# Reviewing a minibinder against a Paraburkholderia nuclear transport factor 2 family protein

The starting design is a 63-residue helical minibinder that lays its first two helices across a β-sheet of its target, a nuclear transport factor 2 family protein from Paraburkholderia. All structures and binding effects here come from computation, not measurement.

Target: MSSALEVGSAFMTCLAQHDVNGALTMCAPHCSIQIVPLALEGAIHVEGRAFFENWFHAFPDLSLTTRRMFATRDDVVAVETSFDGTQANAFLGAINQEKHVDLDEAWLLRVNADYIENVKLRWCQNQLYRRLAVRRLDRVTITT

Starting design: MLTKEELEERKKYEKEFLEEAKEVVKNGEGNGSFLFFIEEFFDFFDENVRKEFREAIKELERR

Co-folded model of the target and the binder:
Amino acid sequence: MSSALEVGSAFMTCLAQHDVNGALTMCAPHCSIQIVPLALEGAIHVEGRAFFENWFHAFPDLSLTTRRMFATRDDVVAVETSFDGTQANAFLGAINQEKHVDLDEAWLLRVNADYIENVKLRWCQNQLYRRLAVRRLDRVTITT
Amino acid sequence: MLTKEELEERKKYEKEFLEEAKEVVKNGEGNGSFLFFIEEFFDFFDENVRKEFREAIKELERR
Repeated sequence: MSSALEVGSAFMTCLAQHDVNGALTMCAPHCSIQIVPLALEGAIHVEGRAFFENWFHAFPDLSLTTRRMFATRDDVVAVETSFDGTQANAFLGAINQEKHVDLDEAWLLRVNADYIENVKLRWCQNQLYRRLAVRRLDRVTITT
Repeated sequence: MLTKEELEERKKYEKEFLEEAKEVVKNGEGNGSFLFFIEEFFDFFDENVRKEFREAIKELERR
């Protein structure tokens, strides 16, 4: 028997291990994902998987740390994380300049019974691009 | 409904959050991480915690 907090913790543990497949087993077949800085809404098993795989490819040494979490009365789990990593491949339009990133992230995981039905992820995009040394002109002119 | 463990973790988070808010009021400036997380999580706090936070912010604005 799993509480919402246990489900959320297992999901985050899988992501911390770069285990995308394991994390997605915690998600219902119709689980949605919202990645706020990308204005992306999609299916976690399609757009979510692609995002997580790209994230771990871009930062193979990525350390994802869960700092705090709590559950609400509506079975939403709020999670504070930070990620640390050194860019090794292009990420979200930023060319690889081998920069180190240290970034806070906020997650909201809506849990129904034993499965996650919605994931909302947010970070500060300006802070990310500042860490990656991205300028707007550089971002516009980079195509691959 | 929340389990006993879930309720205790939520109370712990809310207490830490209020302590951070009171420190911001005392120092007169915001912490970057604190401000970031409040945008996403504030609406999920208990009503009493939200009220206490709002009173702390009003105090800052009056000083």

On binder helix 1, E6 hydrogen-bonds to the target's N-terminal segment, Y13 lies against target R68 and F70 and hydrogen-bonds to target E80, and E16 and E20 form salt bridges with target R68. On helix 2, F36 and F37 cover target D104 to A106, F41 sits among target F70, A78, V79, A106 and L108, and F44 reaches target T72 and V76. E39 and E40 pair with target R122. Throughout, residues belong to the binder unless marked as the target's.

## L2M + E20L + E40D

Computed binding goes down sharply, and the mutant cannot be placed reliably. Leucine cannot keep E20's salt bridge with target R68, and aspartate may be too short for E40's bridges with target K120 and R122, but neither effect is isolated.

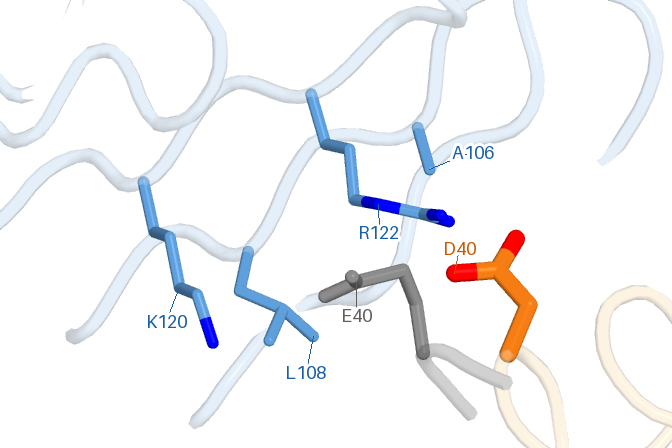
E40D overlaid on the earlier pose, with the old side chain gray, the new one orange, and target A106, K120 and R122 blue. Here and below, any dashes link polar atoms that lie close in one sampled model; the text follows the consensus of the predictions, so the two can differ.

## Y13F + F44Y

This mutant comes out far behind in the prediction, with no dependable pose. Phenylalanine lacks the hydroxyl that Y13 offers target E80, while Y44 adds one where F44 meets target F70, T72, V76 and L108. Either change could be responsible.

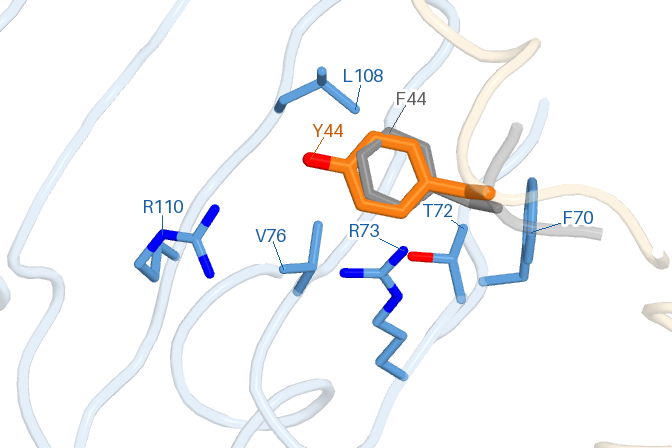
F44Y among target F70, T72, V76 and L108.

## L7E + E40Q

The modelled interface improves, making this the best design so far, and both mutations carry forward. L7 has no steady partner, whereas E7 forms a salt bridge with target R73. Q40 stays against target A106 and R122, trading its salt bridges for a hydrogen bond to that arginine, and E39 loses its bridge too. The new pairing on helix 1 may outweigh those losses.

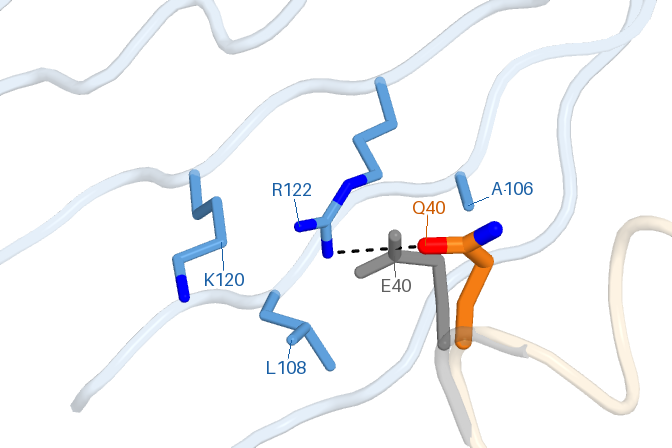
E40Q beside target A106, K120 and R122.

## E16K + F44Y

The mutant is predicted to bind more weakly than the best design so far. K16 puts a positive charge beside target R68 in place of a salt bridge, and E20's bridge to that arginine also disappears. Y44 keeps target T72 and L108 and adds target V76, so charge repulsion is the likelier cause.

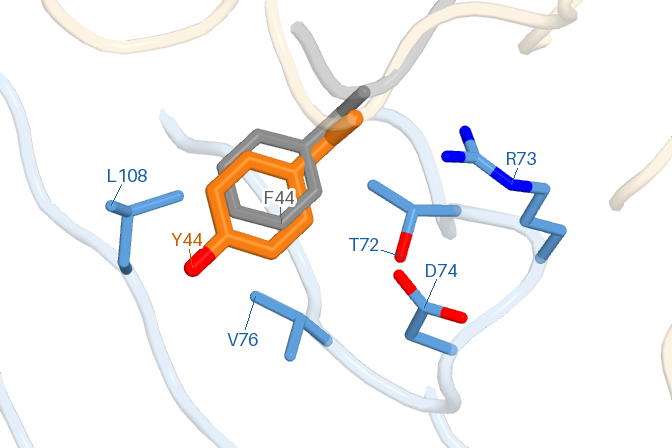
F44Y near target T72, V76 and L108.

## R10Y + F41Y

Computed binding drops steeply, and the binder adopts a different pose. Y10 meets target P37 instead of target F70. Y41 leaves the hydrophobic patch for target D104, W123 and C124, which suggests that the patch accommodates a hydroxyl poorly, although R10Y may also drive the move.

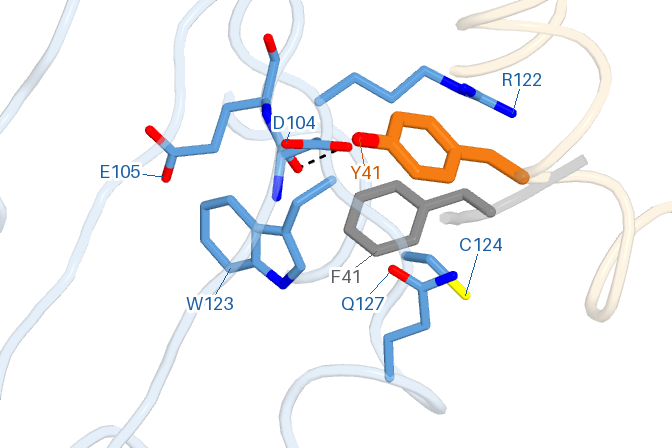
F41Y with target D104, R122, W123 and C124, the old binder overlaid on the new pose.

## N27K + F44Y + N48D

This combination comes out ahead in the prediction and becomes the best design so far. Y44 again adds target V76 to its contacts with target T72 and L108, plausibly because the rim of the patch has room for a hydroxyl. Positions 27 and 48 make no steady contact before or after, yet indirect effects are possible, so the gain cannot be assigned to tyrosine alone.

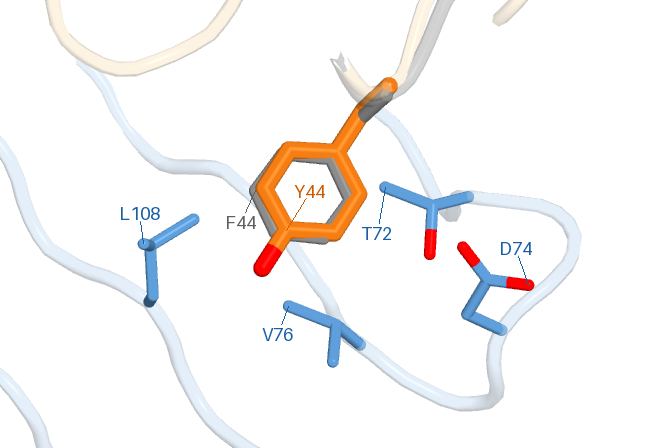
F44Y against target T72, D74, V76 and L108.

## F36P + F41R

A much weaker binder is expected, and no trustworthy pose emerges. Proline removes the ring covering target D104 to A106, R122 and W123, and may distort helix 2. Arginine would bring a charge into the nonpolar site of F41.

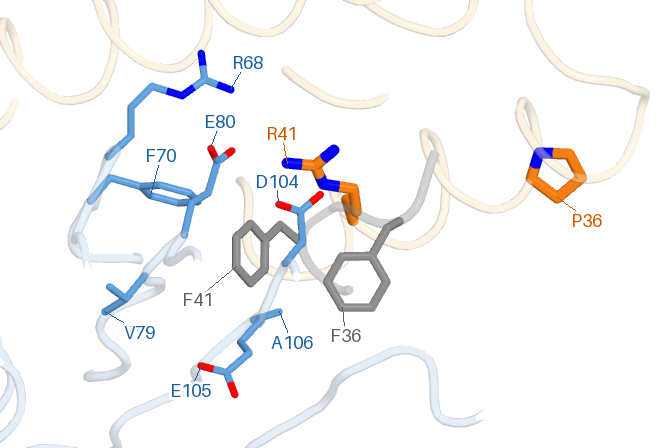
F41R and F36P overlaid on the earlier pose, with target F70, V79, D104 and A106.

## E9Q + F41V

The modelled interface deteriorates badly. Where F41 spans the hydrophobic patch, V41 only grazes target A78 and L108, probably leaving it underfilled. Position 9 moves from target L5 to target F70, and both the E7 bridge to target R73 and the Y13 hydrogen bond to target E80 vanish.

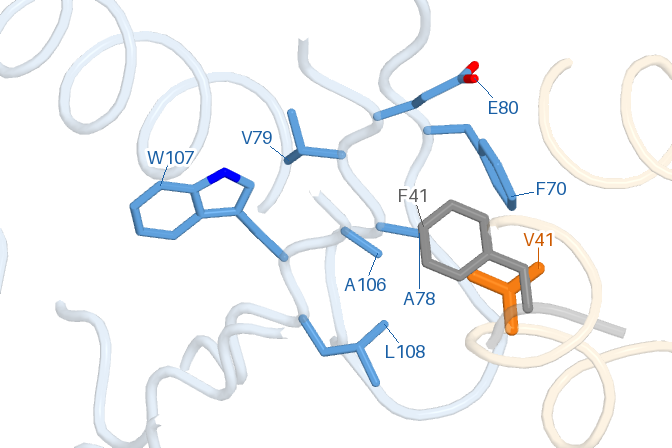
F41V over target F70, A78, V79, A106 and L108.

## R10L + F17M

Computed binding goes up, and both mutations join the best design so far. R10 sits near the like charge of target R73, while L10 rests against that arginine and target F70. Exchanging repulsion for nonpolar contact is a plausible explanation. Position 17 only brushes the target with either side chain, though its share is not separated.

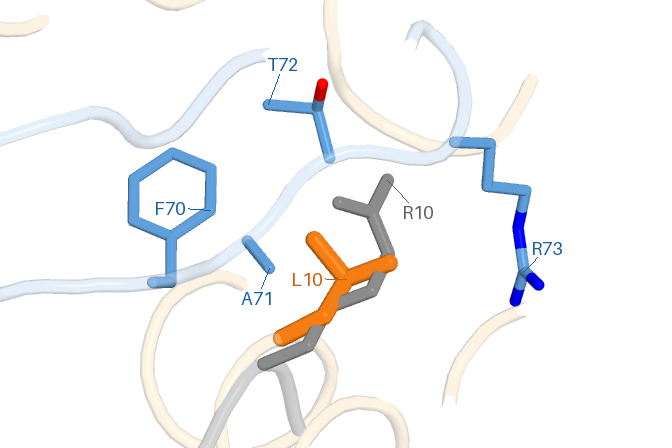
R10L alongside target F70, A71, T72 and R73.

## L2I + F41V

The pair is predicted to bind far more weakly, and the pose shifts. V41 keeps target F70 and A78 but misses target V79, A106 and L108, again suggesting too small a side chain. I2 retains only target R73, and E6 loses its hydrogen bonds to the backbone of target A4 and L5.

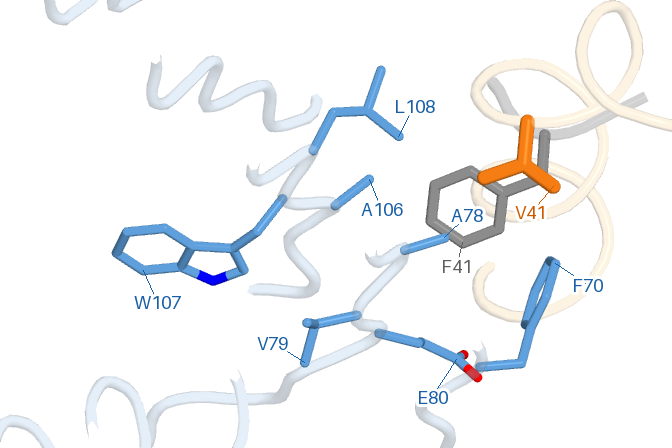
F41V facing target F70, A78, V79, A106 and L108.

## L2I + E9N + Y13A

In the prediction, this mutant comes out behind. A13 still touches target F70 but gives up target R68 and E80, and I2 loses target A71 and T72. N9 gains a hydrogen bond to the backbone of target M69, and M17 settles against target R68 and F70, perhaps partly making up for the missing ring.

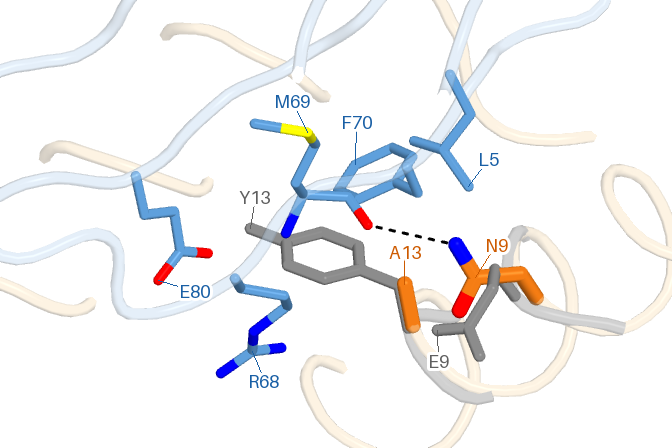
Y13A and E9N with target L5, R68, M69, F70 and E80.

## E9N + F41V + L60I

Computed binding goes down by a wide margin. V41 again reaches only target F70 and A78, and Y13 loses target E80. N9 bonds to the backbone of target M69, while position 60 has no steady contact. Large losses with different companion mutations point to F41V as the probable common cause.

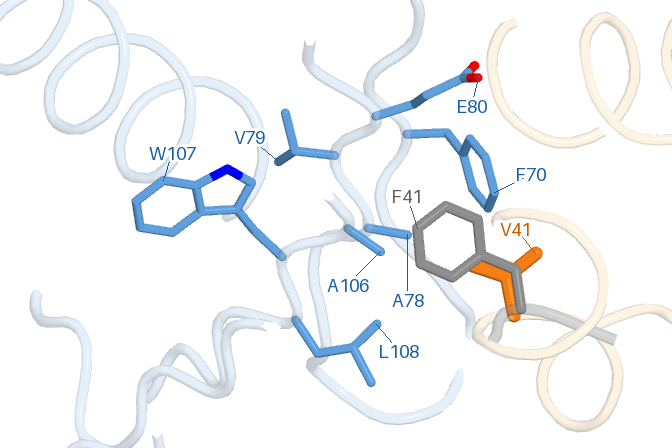
F41V amid target F70, A78, V79, A106 and L108.

## Y44R + F45Q + D46L

This mutant is expected to be a far weaker binder, and its placement is uncertain. It removes the Y44 ring from target T72, D74, V76 and L108, the light touch of F45 on target F70, and a salt bridge that D46 now makes with target R73. Any of these could matter.

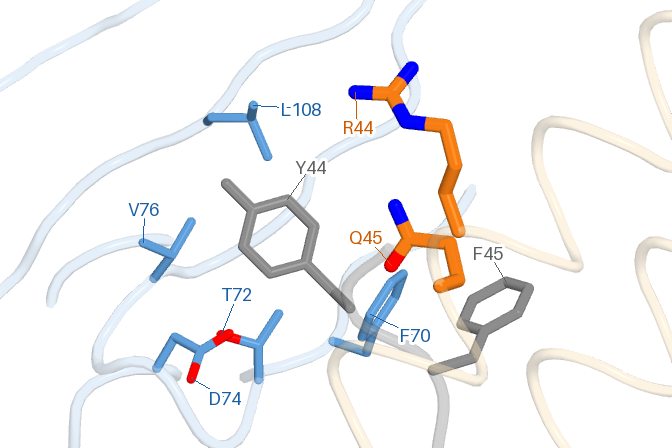
Y44R and F45Q overlaid on the earlier pose, with target F70, T72, V76 and L108.

## Y13A + D46S

The modelled interface deteriorates greatly. A13 stays against target R68 and F70 but cannot hydrogen-bond to target E80, and S46 merely skims target R73 where aspartate forms a salt bridge. The two polar losses probably add up.

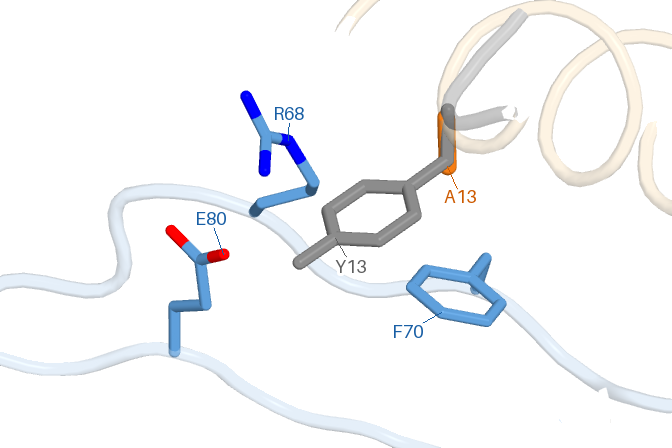
Y13A beside target R68, F70 and E80.

## L10V + Y13F + Q40A

The prediction puts this mutant far behind, without a reliable pose. Valine offers less reach toward target F70 and R73, and alanine less toward target A106 and R122. Both mutants containing Y13F fare very poorly, which hints that the hydroxyl bond to target E80 matters, though neither tests it alone.

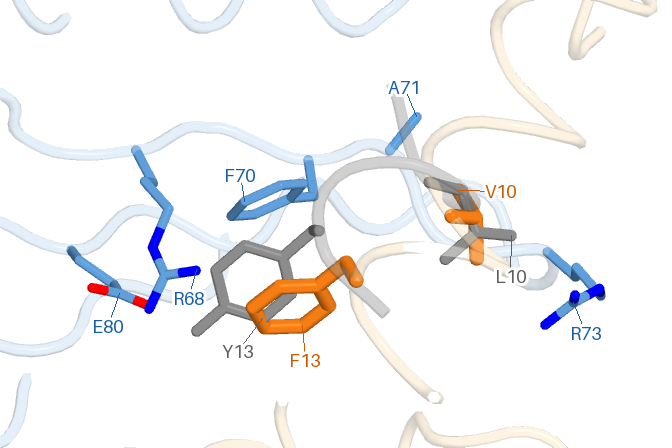
Y13F and L10V overlaid on the earlier pose, with target R68, F70, R73 and E80.

## E9N + G32P

Weaker binding is predicted. N9 loses the contact that E9 makes with target L5 and finds no steady replacement. Position 32 has no lasting contact either way, so any cost of proline may lie in backbone geometry.

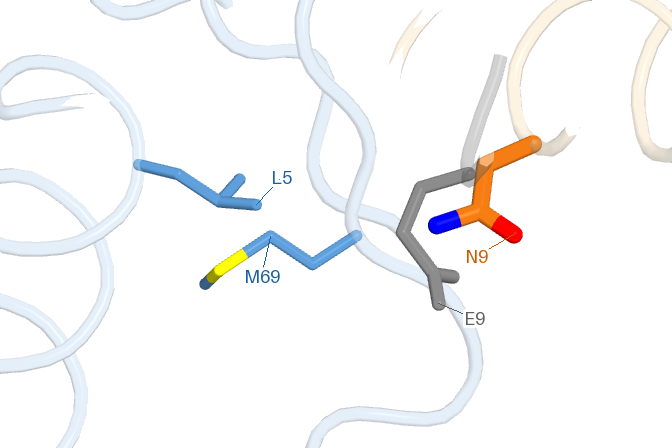
E9N near target L5 and M69.

## D46S + L60I

Computed binding falls heavily. S46 loses the salt bridge to target R73, and position 60 again has no steady partner. The bridge is the visible explanation, but β-branched isoleucine might also unsettle helix 3.

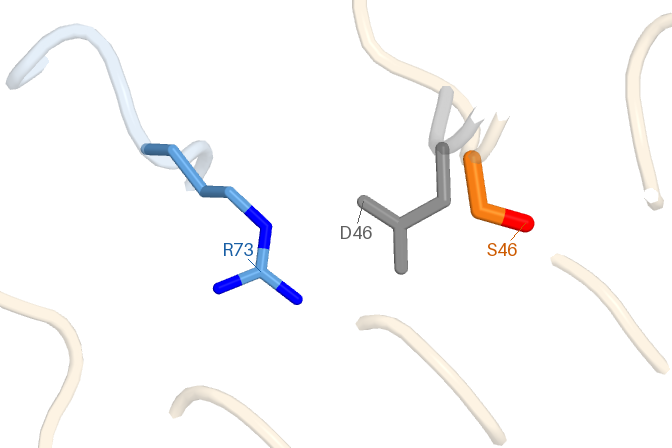
D46S next to target R73.

## L7E + R10L + F17M + N27K + E40Q + F44Y + N48D

The best design overall carries these mutations. It is predicted to bind far more tightly than the starting design, and its interface is modelled with confidence.

Final design: MLTKEEEEELKKYEKEMLEEAKEVVKKGEGNGSFLFFIEQFFDYFDEDVRKEFREAIKELERR

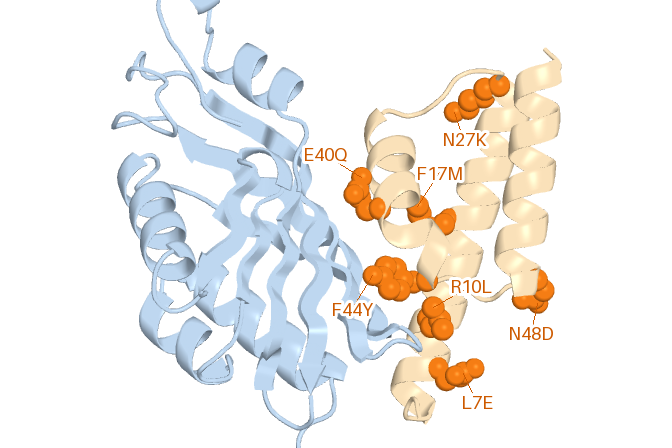
The final complex, with the target pale blue, the binder pale orange and side chains that differ from the start as orange spheres.

## What this target wants from a binder

The predictions favor an aromatic face on helix 2. F41 covers target F70, A78, V79, A106 and L108, flanked by F36 and F37 over target D104 to A106 and by tyrosine at position 44 on the rim. Neutral glutamine is accepted at position 40. On helix 1, they favor leucine at position 10 against target F70, and tyrosine at position 13, whose hydroxyl reaches target E80.

Around this core, they favor acidic side chains: E7 and D46 for target R73, E16 and E20 for target R68, and E6 for the backbone of target A4 and L5.

Because mutations always come in groups, individual roles remain inferences. The predictions argue against valine, tyrosine or arginine at position 41, alanine or phenylalanine at position 13, proline in helix 2, loss of the acid at position 46, and positive charge beside target R68 or R73.